# Design review: a nanobody against a Ditylenchus destructor cupin

The nanobody covers a patch of loops and adjoining strands on a cupin domain-containing protein from Ditylenchus destructor. The surface mixes aromatic rings, prolines and valines with acidic side chains.

Target sequence: MTIRGTGEEAYDNFAMSVQYNPFDSVTTAFSMPIMNVPGKNITSLLVDYPPGEKAPAHRHGSAFVICYVLSGELRSQMEGEPARIYKKGEHFIEAPGAHHLIAENASQDQNCKVLAVIIHDTSEENVVEYD

Starting nanobody: QVQLQESGGGLVQAGGSLKLSCTASGLTSNINAMGWFRQIARKKREFVASIRLYSGITNYLDSVKGRFIISRDDAKNTLYLQMNSLKPEDTAVYYCAANAFFGGFSRADKINYWGQGTQVTVSS

Predicted structure:
């Protein structure tokens, strides 16, 4: 009996199913139950910020979010904290209940791409709440 | 409440041009893309063109690239679709659409807001 096929196949299928869609600001990269944390899912979004792009102010409900800058620079501000520029390879978090006031590409000529990793209740369908 | 009103449809000869307009009211800050879909009889609505409102990035269905031009006038909250070199296969009901940042604009089932549609008929 080989165990490799089951685990490797699931991982490979996940990786191969990632579809970047250049028409949309946001594309789901993956979404799955967290196998060793019952009741929680992990959902990741690829977020595209070409020059001048910005997201509206929002919250992610009770979810915990890690934002990782894949390319370019993102200007971001959580309520109660100063705005900062995050560069490629840097991250920030959005604590449960946090209010993400600013998320924008302030560059006039460079693209920005962000990976948002969201840990949320399995029952939570909408992981974004607008103001 | 977001409301979209199309105009400019009608009958035109093949090779002709039409300019569609979509007047938007009640746009909220979470709306960051607008565009056009079309419905050919007995088929699903298909993506035609989009524009991201803050960055200005445009996208087009391959079959309309070079013939259709999406644009907007922010002062009038109006989206346009200039349709040139029209073919009989462009005959459809054209719908204005608007979407939030975290929505999917490339797929009709992810669109937040629709207009009522305007008929474009291209005769040979």
């Amino acid at each position: 009996m080989t165990i490799r096929g089951t685990g490797e196949e699931a991982y490979d299928n996940f990786a191969m199913s990632v579809q970047y869609n250049p028409f949309d600001s946001v594309t789901t990269a993956f979404s799955m139950p967290i196998m060793n944390v019952p009741g929680k899912n992990i959902t990741s979004l690829l977020v595209d910020y070409p020059p001048g792009e910005k997201a509206p102010a929002h919250r992610h409900g009770s979810a915990f979010v890690i934002c990782y800058v894949l390319s370019g620079e993102l200007r971001s501000q959580m309520e109660g904290e100063p705005a900062r520029i995050y560069k490629k390879g840097e991250h920030f978090i959005e604590a449960p209940g946090a209010h993400h006031l600013i998320a924008e590409n302030a560059s006039q000529d460079q693209n920005c791409k962000v990976l948002a990793v969201i840990i949320h209740d399995t029952s939570e369908e909408n992981v974004v709440e607008y103001d | 409440q977001v409301q979209l009103q199309e105009s400019g449809g009608g009958l035109v000869q093949a090779g002709g041009s039409l300019k569609l307009s979509c007047t938007a009211s009640g746009l909220t800050s979470n709306i960051n893309a607008m565009g056009w879909f079309r419905q050919i009889a007995r088929k699903k609505r298909e993506f035609v063109a989009s524009i991201r409102l803050y960055s200005g990035i445009t996208n087009y269905l391959d079959s309309v690239k070079g013939r259709f031009i999406i644009s907007r006038d922010d002062a009038k909250n109006t989206l346009y679709l200039q349709m040139n070199s029209l073919k009989p296969e462009d005959t459809a009901v054209y719908y204005c659409a608007a979407n939030a940042f975290f929505g999917g604009f490339s797929r009709a089932d992810k669109i937040n807001y629709w207009g009522q549609g305007t008929q474009v008929t291209v005769s040979s």

Numbering is sequential along each chain and follows no antibody scheme. Residues are the binder's unless marked as the target's. All structures and outcomes here come from computational prediction, and none is confirmed by experiment.

## Candidate 1: p.Ser29Val and p.Asn59Ile

With these replacements in CDR1 and CDR2, predicted binding is greatly reduced from the start. Ser29 originally grazes target Pro56, and Asn59 rests against target Phe23. Both become branched and nonpolar, but the candidate cannot be placed reliably, so the cause is unclear.

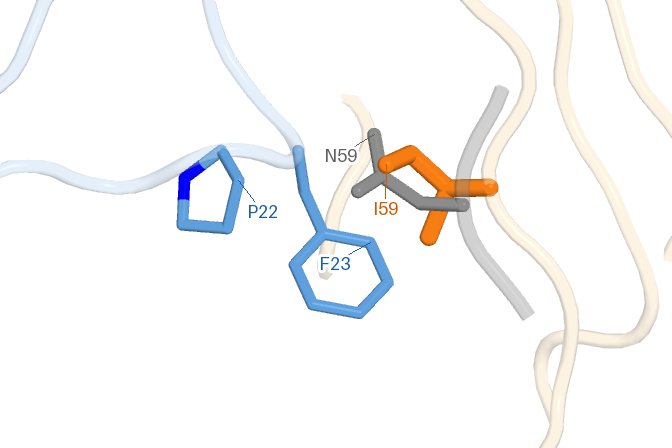
The p.Asn59Ile site beside target Pro22 and Phe23, with the old side chain gray, the new one orange and target residues blue. Throughout, dashed lines are the polar contacts of just the one model drawn; the discussion ignores those that don't recur across predictions.

## Candidate 2: p.Phe101Ile and p.Phe102Pro

Replacing both CDR3 phenylalanines is predicted to impair binding severely. Phe101 normally lies among target Ser25, Val26, Val47, Tyr49 and Glu53 through Pro56. Phe102 meets target Val26, His58, Val128 and Tyr130, and its backbone hydrogen-bonds to that tyrosine. No dependable pose emerges, plausibly because both rings are gone and proline constrains the backbone.

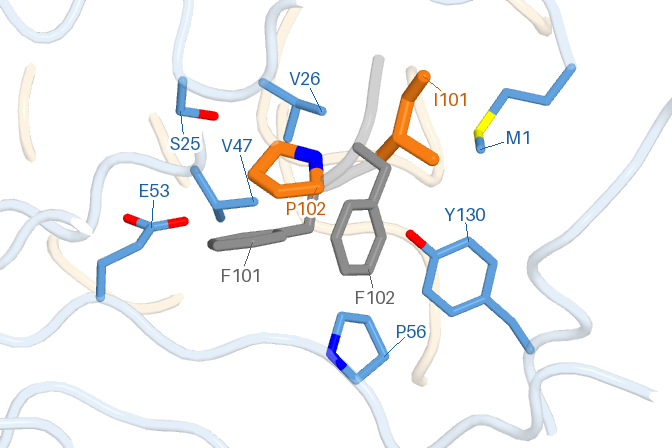
The p.Phe101Ile and p.Phe102Pro sites with target Val26, Val47, Pro56 and Tyr130.

## Candidate 3: p.Ser50Gly and p.Ser106Thr

This pair comes out ahead of the start in the prediction. In CDR2, Ser50 has no stable contact, whereas glycine brushes target Phe23. In CDR3, Thr106 keeps serine's hydrogen bonds to target Asp24 and adds packing there, but loses the bond to target Asn21.

Arg52 also gains contacts with target Phe23 and Ser25, suggesting a closer fit to this loop. Both replacements carry forward.

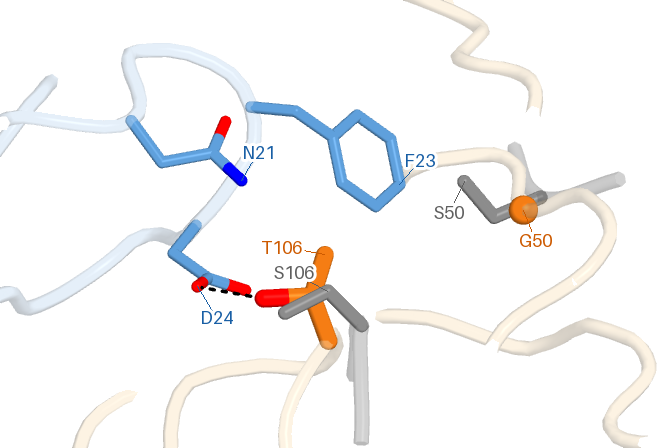
The p.Ser106Thr and p.Ser50Gly sites with target Asn21, Phe23 and Asp24.

## Candidate 4: p.Arg52Asn, p.Ile57Val and p.Phe101Leu

These smaller side chains leave the candidate far inferior by the score to the best design so far. In that design, CDR2's Arg52 forms salt bridges with target Asp48 and Glu53, and Ile57 leans on target Pro50. Asparagine lacks arginine's charge, and leucine has less surface than Phe101. Either loss could matter, though the new pose is uncertain.

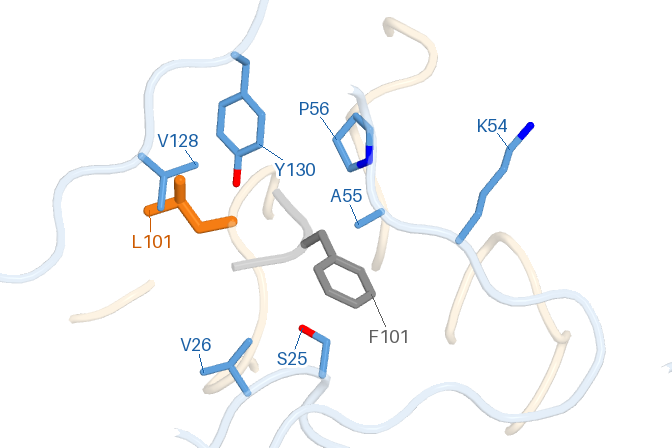
The p.Phe101Leu variant laid onto the earlier pose, near target Val26, Ala55 and Pro56.

## Candidate 5: p.Arg52Trp and p.Ser55His

Introducing these rings into CDR2 sharply reduces predicted binding. Tryptophan cannot reproduce the Arg52 salt bridges. Histidine may crowd the space where Ser55 touches target Pro50 and hydrogen-bonds to target Glu53. Without a trustworthy pose, both explanations remain inferences.

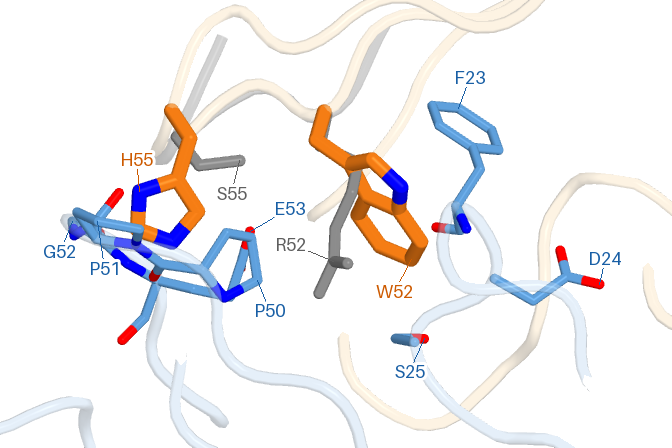
The p.Arg52Trp and p.Ser55His variant laid onto the earlier pose, near target Phe23, Pro50 and Glu53.

## Candidate 6: p.Ile57Thr and p.Ala100His

Together these replacements are predicted to improve binding. Thr57 exchanges isoleucine's packing against target Pro50 for light contact with target Phe23 and Pro50. His100 in CDR3 lies against target Tyr130, as alanine does, while Phe102 newly reaches target His60.

A polar residue may suit the edge of the interface, or histidine may fit the tyrosine better. Both replacements join the best design so far.

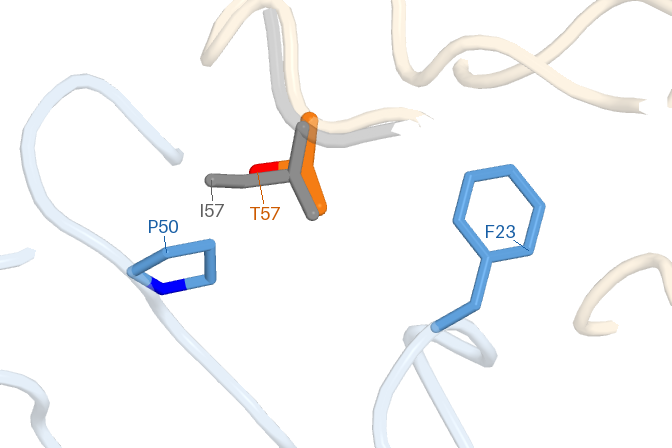
The p.Ile57Thr site with target Phe23 and Pro50.

## Candidate 7: p.Ser29Gly and p.Thr58Ile

This combination falls far behind in the prediction. Gly29 loses serine's faint contact with target Pro56, while CDR2 position 58 skims target Phe23 with either side chain. New hydrogen bonds appear elsewhere, but Asn30 leaves target Tyr130 and Arg52 loses its salt bridge to target Asp48. Glycine may loosen CDR1 and shift the binder.

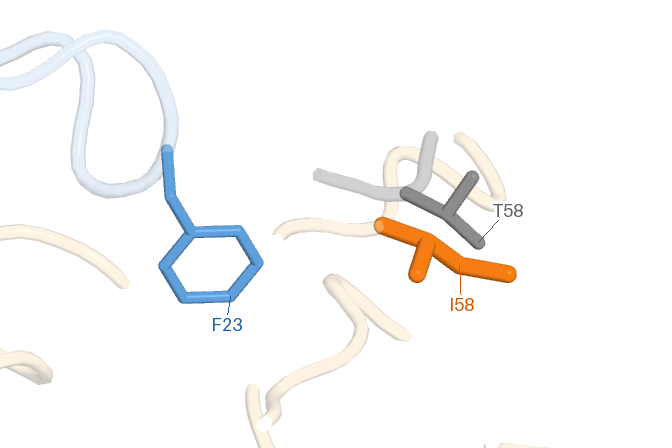
The p.Thr58Ile site with target Phe23.

## Candidate 8: p.Arg52Trp and p.Phe101Leu

Predicted binding is greatly reduced by this pairing. It removes both the charge facing target Asp48 and Glu53 and the ring beside target Val47 and Tyr49. The binder has no reliable placement, and the two effects cannot be separated.

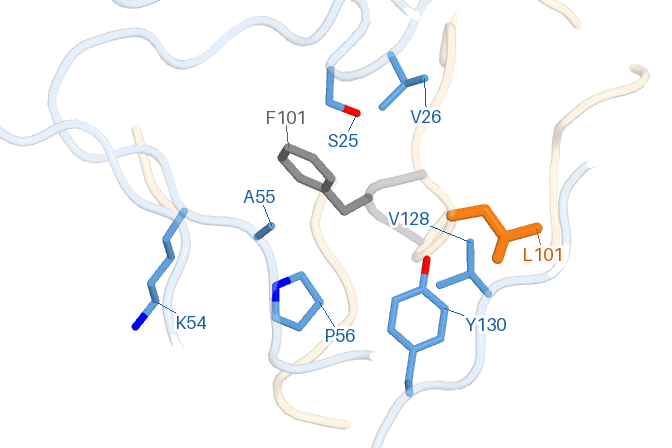
The p.Phe101Leu variant laid onto the earlier pose, near target Ser25, Lys54 and Pro56.

## Candidate 9: p.Thr57Ser, p.His100Ala and p.Phe101Trp

This set is far inferior by the score. Ser57 keeps threonine's light contacts, and Ala100 only grazes target Tyr130. Trp101 occupies the phenylalanine site and gains hydrogen bonds to target Glu53 and Tyr130, but gives up packing on target Lys54 and the backbone bond to target Ser25. Phe102 also loses target His60. The larger ring may displace its neighbors, offsetting the new bonds.

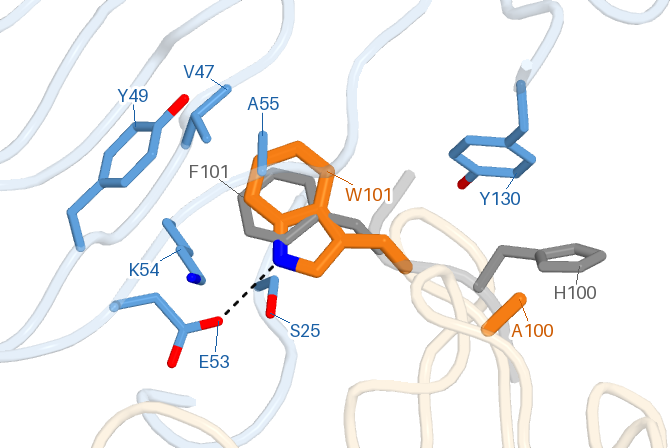
The p.Phe101Trp and p.His100Ala sites with target Ser25, Tyr49, Glu53 and Tyr130.

## Candidate 10: p.Arg52Asn, p.Thr58Ile and p.Phe101Pro

These replacements are predicted to impair binding heavily. The pose is unresolved, but losing the Arg52 salt bridges and the Phe101 ring probably outweighs altering Thr58's marginal contact with target Phe23. Proline also lacks an amide hydrogen, which may prevent the backbone bond to target Ser25.

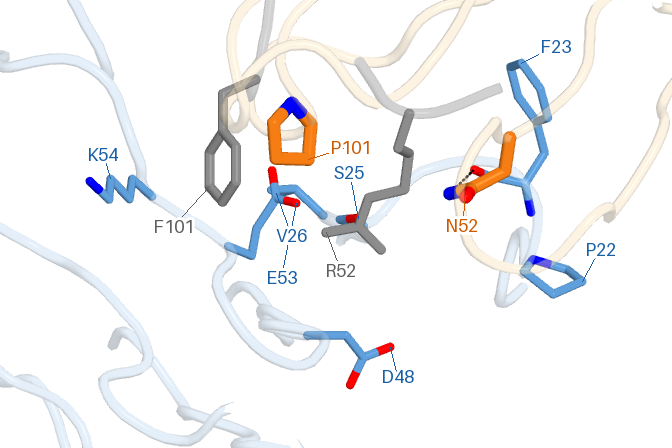
The p.Phe101Pro and p.Arg52Asn sites with target Ser25, Asp48 and Glu53.

## Candidate 11: p.Arg52Leu, p.Ser55Lys and p.Phe102Val

This trio comes out far behind in the prediction. Leucine removes the charge at 52, and lysine in place of Ser55, near target Glu53, does not rescue the combination. Valine is probably too short to span target His58, His60 and Tyr130 as Phe102 does. The new contacts cannot be read with confidence.

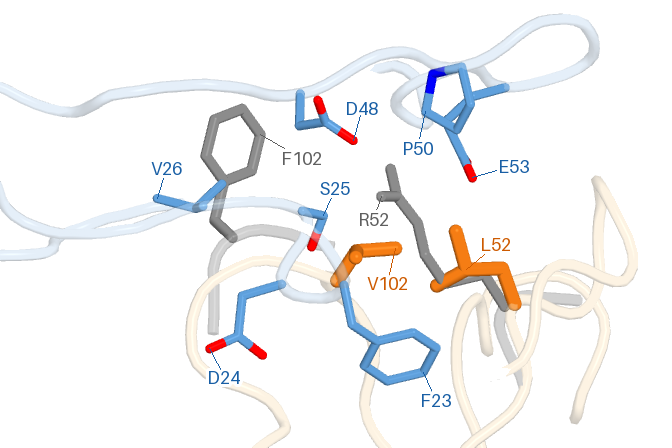
The p.Arg52Leu and p.Phe102Val variant laid onto the earlier pose, near target Val26, Asp48 and Glu53.

## Candidate 12: p.Tyr54Thr, p.Asn59Tyr and p.Phe101Tyr

With these replacements, predicted binding is steeply reduced. Beforehand, CDR2's Tyr54 lies against target Lys54, and Asn59 hydrogen-bonds to target Asn21 beside target Phe23. Added bulk at 59 or a hydroxyl in the largely nonpolar site around 101 could be costly, but there is no settled pose to check.

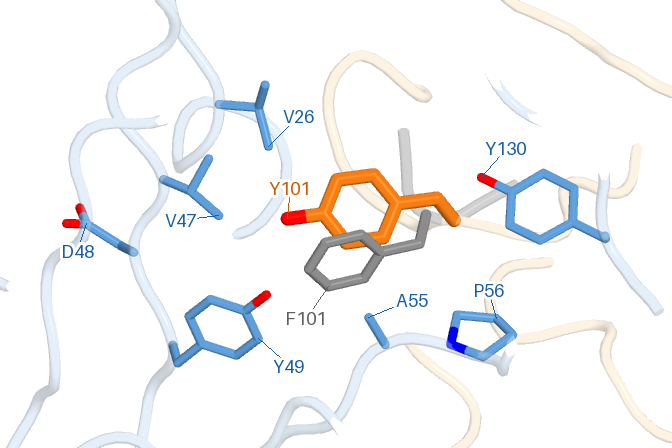
The p.Phe101Tyr site with target Val26, Val47, Tyr49 and Ala55.

## Candidate 13: p.Ile31Val, p.Thr58Ile and p.Asn59Gly

This combination is superior by the score, and all three replacements carry forward. CDR1 position 31 has no lasting target contact before or after, and Ile58 brushes target Phe23 as threonine does. Gly59 loses the bond to target Asn21 and most contact with target Phe23, while Phe102 leaves target Val26.

These contacts do not explain the gain. Since Ile58 is tolerated here, Gly29 becomes the likelier culprit in candidate 7, although the surrounding residues differ.

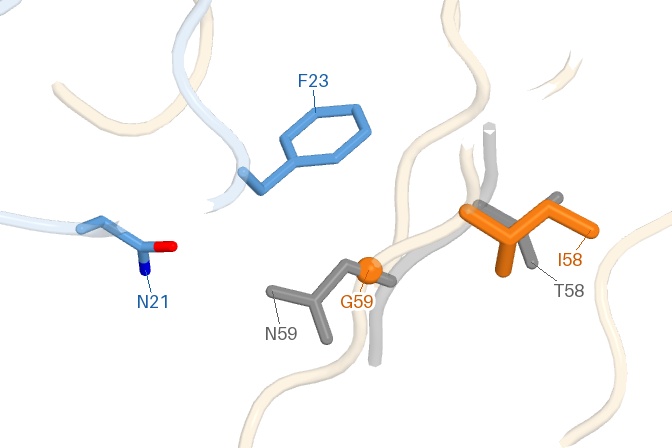
The p.Asn59Gly and p.Thr58Ile sites with target Asn21 and Phe23.

## Candidate 14: p.Tyr54Arg and p.His100Ala

Predicted binding is essentially unchanged by this pair, and the best design so far stands. Arg54 keeps tyrosine's contact with target Lys54 and reaches target Glu53 without forming a salt bridge. Ala100 still rests on target Tyr130. Both positions appear tolerant, unless opposing effects cancel.

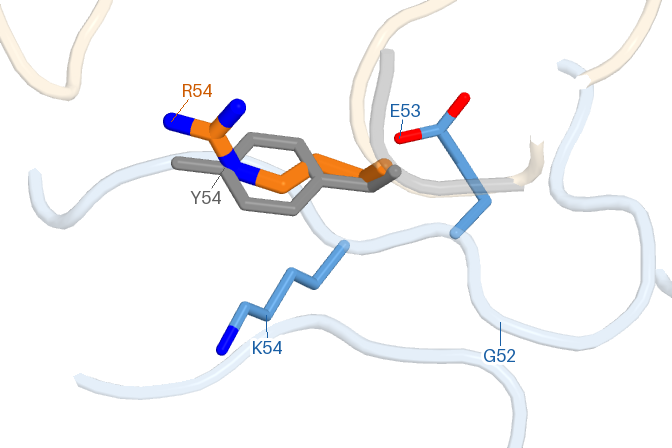
The p.Tyr54Arg site with target Gly52, Glu53 and Lys54.

## Candidate 15: p.Asn32Tyr and p.Ile58Pro

These two replacements are predicted to impair binding strongly. In CDR1, Tyr32 trades asparagine's hydrogen bond to target Glu53 for packing against target Pro56, while Asn30 loses target Pro56 and Tyr130. Pro58 still skims target Phe23. Tyrosine may push Asn30 aside, or proline may strain CDR2, and extra packing by Phe101 and Phe102 does not compensate.

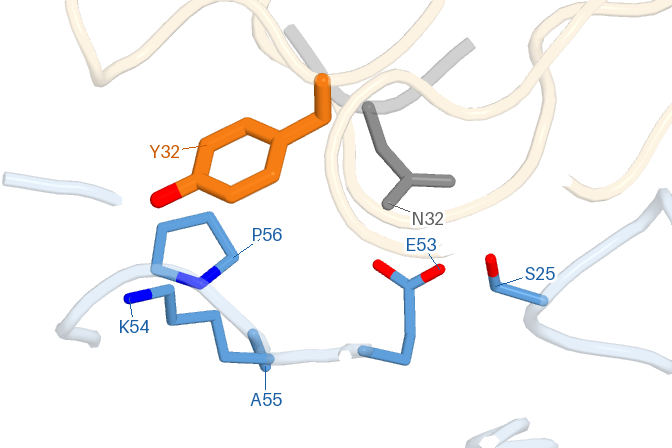
The p.Asn32Tyr site with target Glu53, Lys54 and Pro56.

## The resulting design

Candidate 13 is the best overall, far ahead of the start in the prediction and with a confidently modelled interface. It carries p.Ile31Val, p.Ser50Gly, p.Ile57Thr, p.Thr58Ile, p.Asn59Gly, p.Ala100His and p.Ser106Thr.

Final sequence: QVQLQESGGGLVQAGGSLKLSCTASGLTSNVNAMGWFRQIARKKREFVAGIRLYSGTIGYLDSVKGRFIISRDDAKNTLYLQMNSLKPEDTAVYYCAANHFFGGFTRADKINYWGQGTQVTVSS

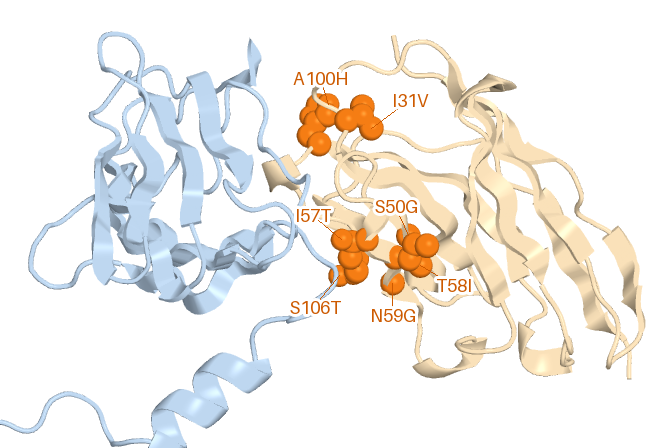
The whole final complex, with the target pale blue, the binder pale orange and side chains that differ from the start as orange spheres.

## What this target wants

The predictions favor Arg52 paired with target Asp48 and Glu53, Phe101 among target Val26, Val47, Tyr49 and Pro56, and Phe102 against target His58, His60 and Tyr130. Every candidate that alters this core fares far worse, though none isolates a single replacement.

Around the core, they favor small polar side chains: Asn32 and Ser55 bonding to target Glu53, and Thr106 bonding to target Asp24. Gains come from grouped, mostly modest changes at the periphery, including glycines at 50 and 59 near target Phe23. Positions 54 and 100 seem to allow some variety.

The predictions argue against removing the charge at 52, resizing or removing the ring at 101, losing the ring at 102, adding bulk at 32 or 55, and replacing Ser29.